A minibinder for malonate decarboxylase acyl carrier protein

A phenylalanine in a loop marked this site on the malonate decarboxylase acyl carrier protein of Bradyrhizobium diazoefficiens. All structures and binding outcomes here came from prediction, and none was measured.

Target sequence: MEDLSFRHPVRARADGARRSAIVGIVASGNLEVLVERVLPDAECAIDIKTAAVGFGEVWRAVIGDFVERYSPGGLKFSINDGGARPDTVSLRLAQAVRSIAENGQ

Starting binder, 76 residues: GVDYKRLIRKLKIVLKDLKKDDSEFAKIMIKWTEEAIAILELLDKGESTDSKEEVDVLLKAVRYIIKNYKRILNSA

Helix 2 of the binder covered that phenylalanine, F55, and reached the target's G83 to P86. Helix 3 lay along the target helices bearing E57 to R69 and D87 to R98. Each design was made from the parent sequence, meaning the best one up to that point.

Design 1. E53W replaced a binder glutamate that rested against the target's L91 and formed a salt bridge with R98. The prediction came out far worse than for the starting sequence, which remained the parent. The tryptophan could not be placed with confidence. Losing the charge pair was a plausible cost, as was having to accommodate a bulky ring.

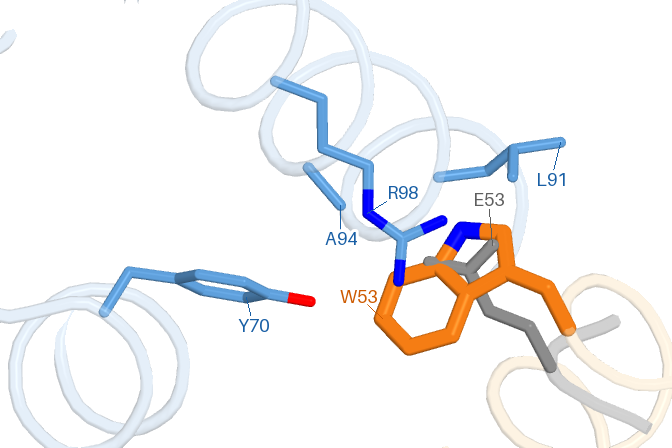
E53W, with the old side chain in gray, the new one in orange, and target residues Y70, L91, A94 and R98 in blue. Only one of the repeated predictions is pictured each time, with dashes for its possible hydrogen bonds; some don't hold up in repeat predictions, and the text doesn't count them.

Design 2. A61Y and Y64M changed an alanine touching the target's D87 and a tyrosine lying on its V58 and A61. In our computational screen, the pair was predicted to strengthen binding, and both were carried forward. Y61 spread across the target's R85, P86 and D87, whereas M64 only grazed the old tyrosine's partners. Broader coverage from position 61 may have helped, but this design did not separate the mutations.

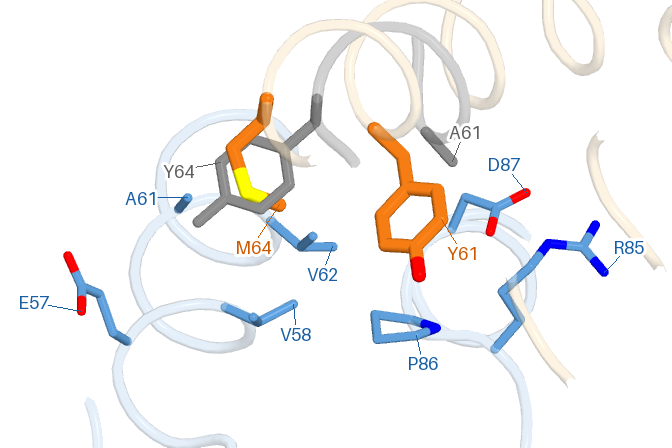
A61Y and Y64M beside target residues V58, A61, R85, P86 and D87.

Design 3. F25K, V57N and M64R came together. In the parent sequence, F25 lay on the target's G54 and F55, V57 met D87 and L91, and M64 brushed V58 and A61. Relative to that parent, predicted binding was far better, and all three were kept. K25 preserved the loop packing and added a hydrogen bond to the G54 backbone, N57 touched D87, and R64 formed a salt bridge with D65. Polar groups probably suited these partners, although the credit belonged to the set.

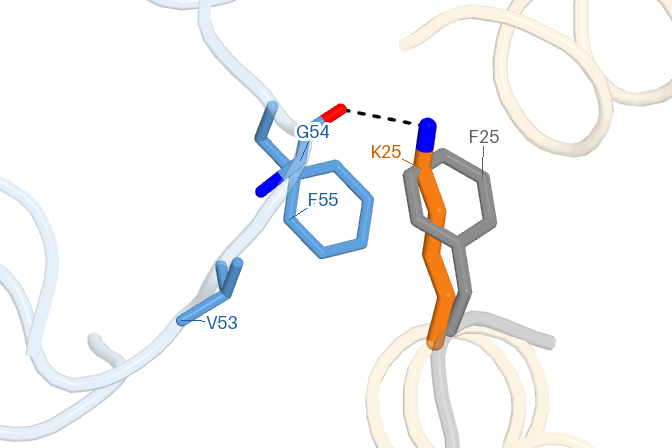
F25K beside target residues V53, G54 and F55.

Design 4. R64W exchanged the arginine paired with the target's D65 for tryptophan. The computed result was better than for the parent sequence, so W64 was carried forward. The indole settled on the target's V58 and A61. Covering these small hydrophobic side chains with a broad ring was apparently worth more than a salt bridge that had to compete with water.

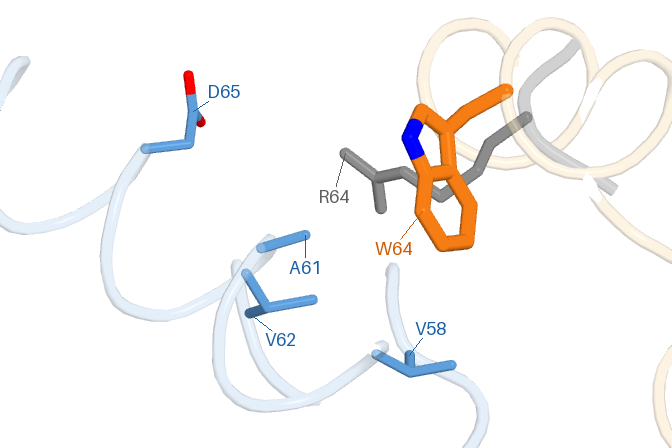
R64W with target residues V58, A61, V62 and D65.

Design 5. N57V put valine back where asparagine touched the target's D87. The mutation was predicted to weaken binding and was dropped. Valine reached both D87 and L91, but the binder's L58 lost contact with D87, and its K60 lost a salt bridge to D65. A branched, nonpolar side chain may have been a poorer neighbor for the target's aspartate than an amide.

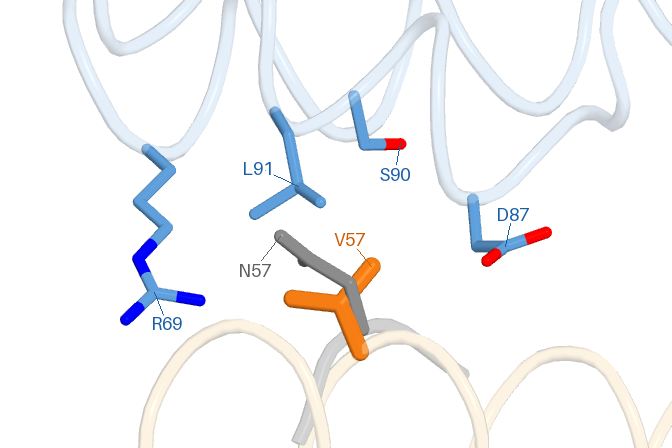
N57V among target residues R69, D87, S90 and L91.

Design 6. N57R and S75K altered the same asparagine and a loop serine that skimmed the target's G54 and E57. Relative to the parent sequence, expected binding was about the same, and neither was kept. R57 hydrogen-bonded to the target's Y70 and S90 and lay against L91, but also approached the positive R69. K75 only brushed G54. Repulsion may have offset the new bonds, or the two mutations may have offset each other.

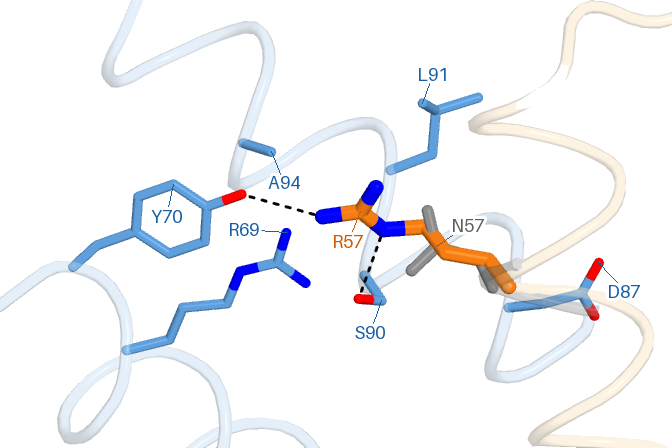
N57R among target residues R69, Y70, D87, S90 and L91.

Design 7. I28V, M29F and E54L changed two residues resting on the target's F55, with I28 also reaching A52, and a glutamate lying against L91. The modelled outcome was far worse, and the parent sequence stood. The shorter V28 kept F55 but lost A52, while F29 and L54 retained their predecessors' partners. The binder's I72 also came away from F55. A disturbed fit around that ring seemed likely, though removing the charge at position 54 could have contributed.

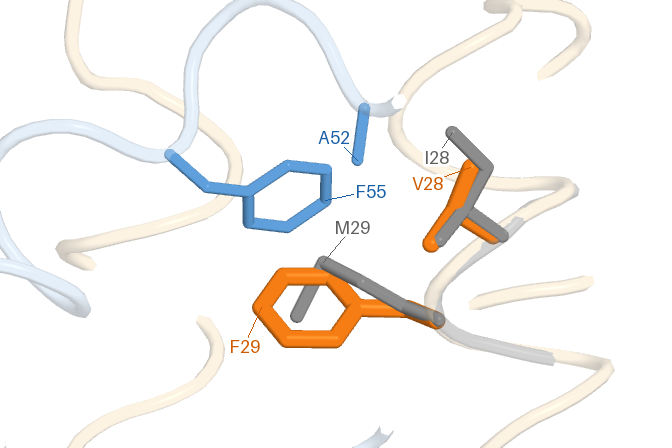
I28V and M29F beside target residues A52 and F55.

Design 8. Y61A removed the binder ring that now lay over the target's P86 and D87. In the screen, it was predicted to leave binding essentially unchanged, and Y61 stayed. Alanine still touched D87, and the binder's K60 gained packing against D65. The ring therefore seemed dispensable in this background, whatever it had contributed in design 2.

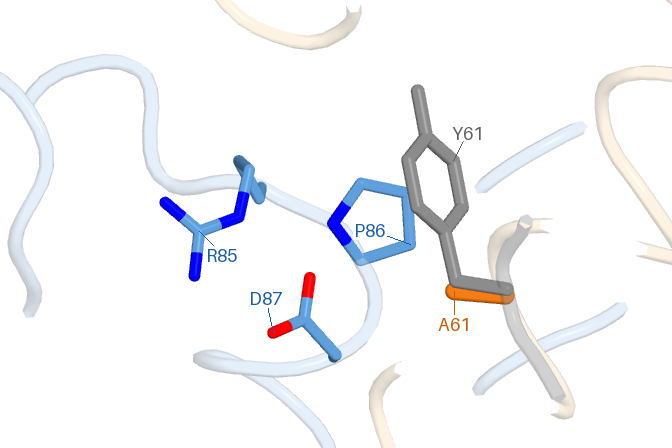
Y61A with target residues R85, P86 and D87.

Design 9. K25V, R71K and I72L replaced the lysine bonded to the target's G54 backbone, the arginine paired with E57, and an isoleucine touching F55, E57 and V58. Relative to the parent sequence, the design was expected to bind worse and was set aside. V25 kept only F55, K71 scarcely reached E57, and L72 kept only V58. Each mutation thinned the contacts in this region, so none could be blamed alone.

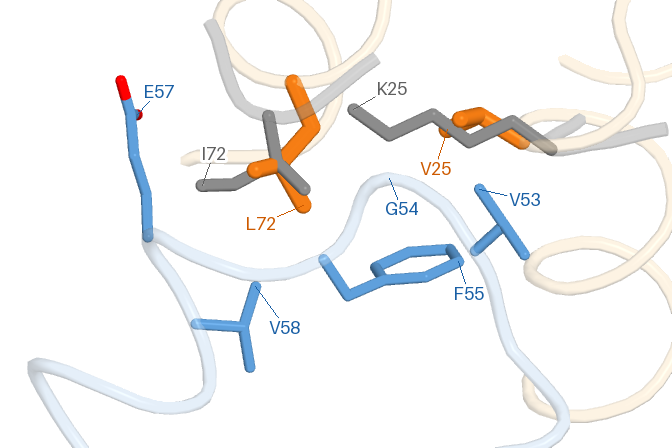
K25V and I72L near target residues G54, F55, E57 and V58.

Design 10. M29W, W32F and A76T were combined. M29 had touched the target's F55, and A76 had grazed G54. W32 had spanned F55, A84, R85 and P86 while hydrogen-bonding to the G83 backbone. The prediction was far worse than for the parent sequence, and none was retained. W29 reached F55 and V58, T76 had no stable partner, and F32 stayed along G83 to P86 but lost both F55 and the hydrogen bond. Losing that bridge between target loops was a plausible cause, as was crowding from W29.

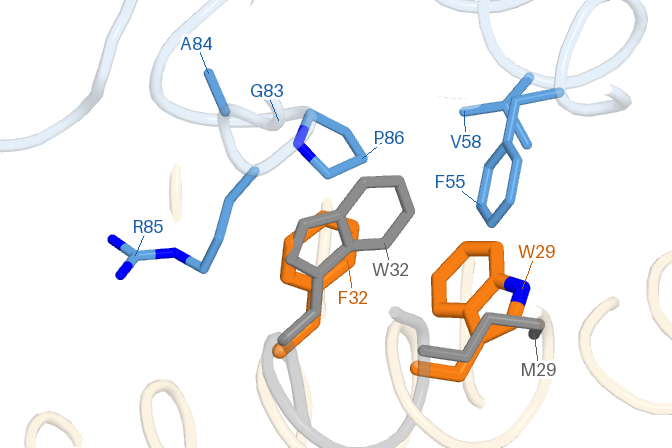
W32F and M29W with target residues F55, V58, G83, A84, R85 and P86.

Design 11. Y61F took the hydroxyl off the tyrosine covering the target's P86 and D87. It was predicted to weaken binding slightly and was not kept. Phenylalanine held the same partners, although contacts elsewhere lapsed, including the salt bridge from the binder's K60 to D65. Since alanine had been tolerated, the hydroxyl was hardly essential; perhaps a large, wholly nonpolar ring sat less comfortably beside D87.

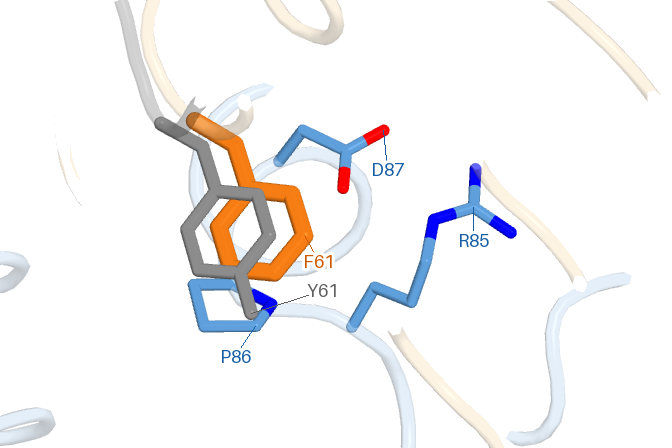
Y61F with target residues R85, P86 and D87.

Design 12. E35Q and L58E changed a glutamate salt-bridged to the target's R85 and a leucine resting on D87. Relative to the parent sequence, computed binding was far worse, and both were discarded. Q35 still touched R85, and E58 took over the salt bridge, but in doing so placed its carboxylate near D87. The binder's N57 also lost its contact with that aspartate. Repulsion between the acids was a likely cost, though L58E was not tested alone.

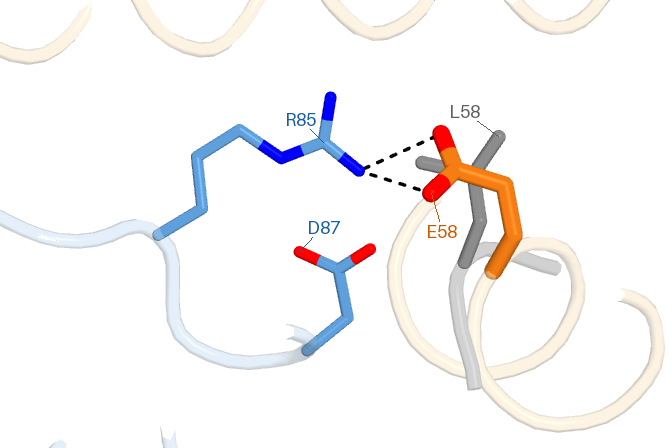
L58E beside target residues R85 and D87.

Design 13. E35D shortened the glutamate paired with the target's R85 while preserving its charge. The prediction was about equivalent to that for the parent sequence, which kept E35. Aspartate scarcely reached R85 and made no salt bridge. That pairing thus seemed to matter little, pointing further toward L58E as the trouble in design 12.

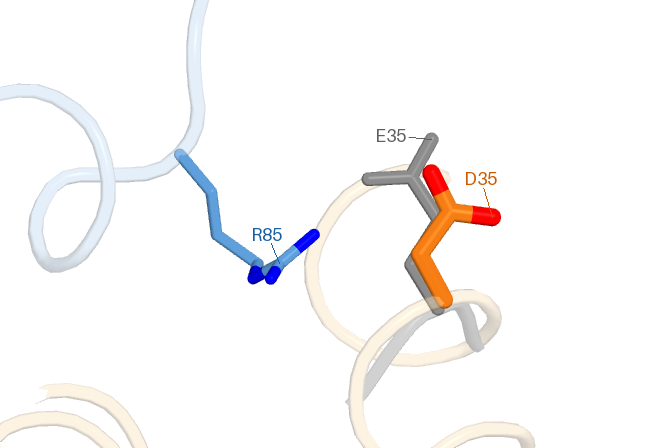
E35D beside target residue R85.

Design 14. D50L replaced a binder loop aspartate that had no lasting contact with the target. In the screen, it was predicted to weaken binding, and D50 stayed. Leucine found no partner either. Packing of K25 on the target's G54 and of W64 on its A61 lapsed, but both had also lapsed in design 6 without a net penalty, so the contacts did not explain this result.

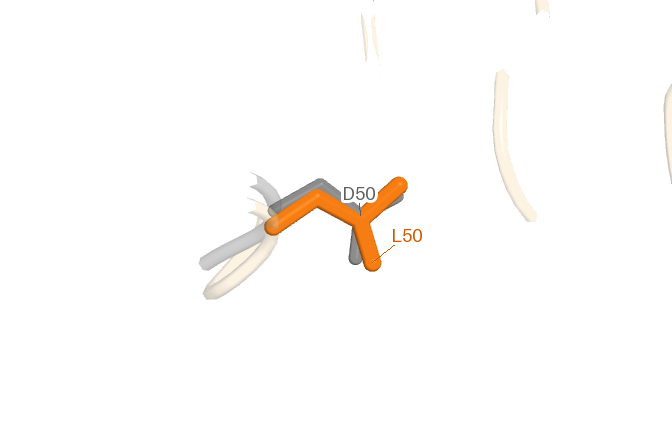
D50L, with no target residue near enough to be drawn.

Design 15. K25L, W32Y and A76I changed the lysine bonded to the target's G54, the tryptophan spanning F55 and G83 to P86, and the terminal alanine grazing G54. Relative to the parent sequence, modelled binding was far worse, and all three were dropped. Y32 preserved the packing and hydrogen-bonded to the G83 and A84 backbones, whereas L25 lost G54 and I76 made no lasting contact. The loss at position 25 echoed design 9 and may have mattered, but tyrosine's similar contacts did not prove it harmless.

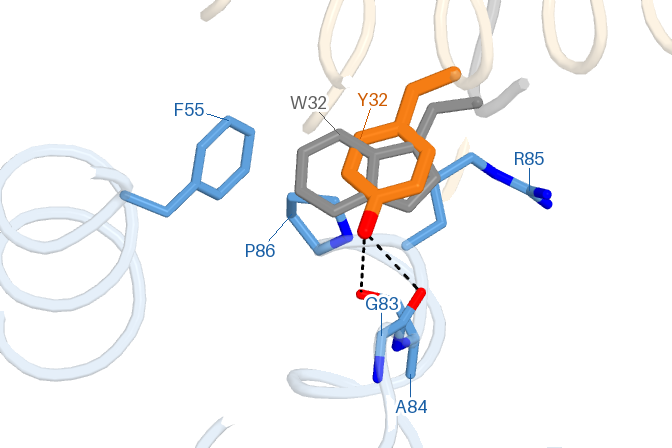
W32Y with target residues F55, G83, A84, R85 and P86.

Design 16. S75R put arginine in place of the loop serine that skimmed the target's G54 and E57. The computed outcome was worse, leaving the parent sequence in place. Arginine only brushed the same residues and formed no salt bridge with E57. The contacts offered no clear reason for the decline.

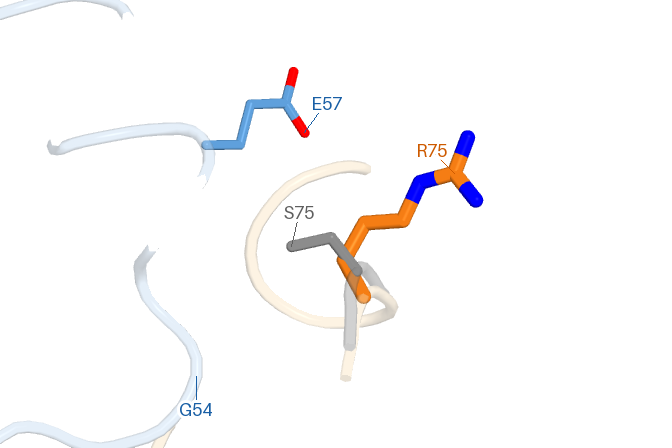
S75R near target residues G54 and E57.

The best overall was design 4, which differed from the start by F25K, V57N, A61Y and Y64W. It was predicted to bind far better than the starting binder, with a confidently modelled interface.

Final sequence: GVDYKRLIRKLKIVLKDLKKDDSEKAKIMIKWTEEAIAILELLDKGESTDSKEEVDNLLKYVRWIIKNYKRILNSA

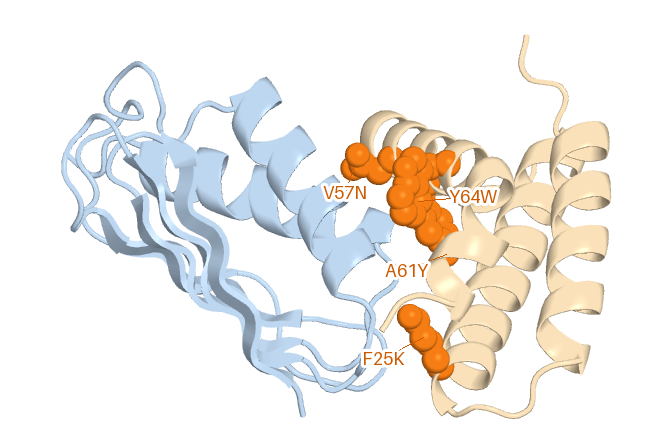
The whole final complex, with the target in pale blue, the binder in pale orange, and side chains that differ from the start as orange spheres.

The predictions favored a binder that enclosed the target's F55 with I28, M29, W32 and I72, and offered hydrogen bonds to the target backbone, from K25 to G54 and from W32 to G83. Designs disturbing this arrangement fared poorly, although each carried several mutations. On helix 3, single mutations supported tryptophan over arginine at position 64, against the target's V58 and A61; asparagine over valine at 57, beside D87; and glutamate over tryptophan at 53, opposite R98. The binder's K60 and R71 supplied positive partners for D65 and E57, while position 61 tolerated alanine and position 35 tolerated aspartate. The predictions argued against an acid at 58 near the target's D87, aliphatic replacements for K25, and reshaping the cluster around F55. They also disfavored leucine at 50 and arginine at 75, even though those binder loop positions had little or no contact with the target.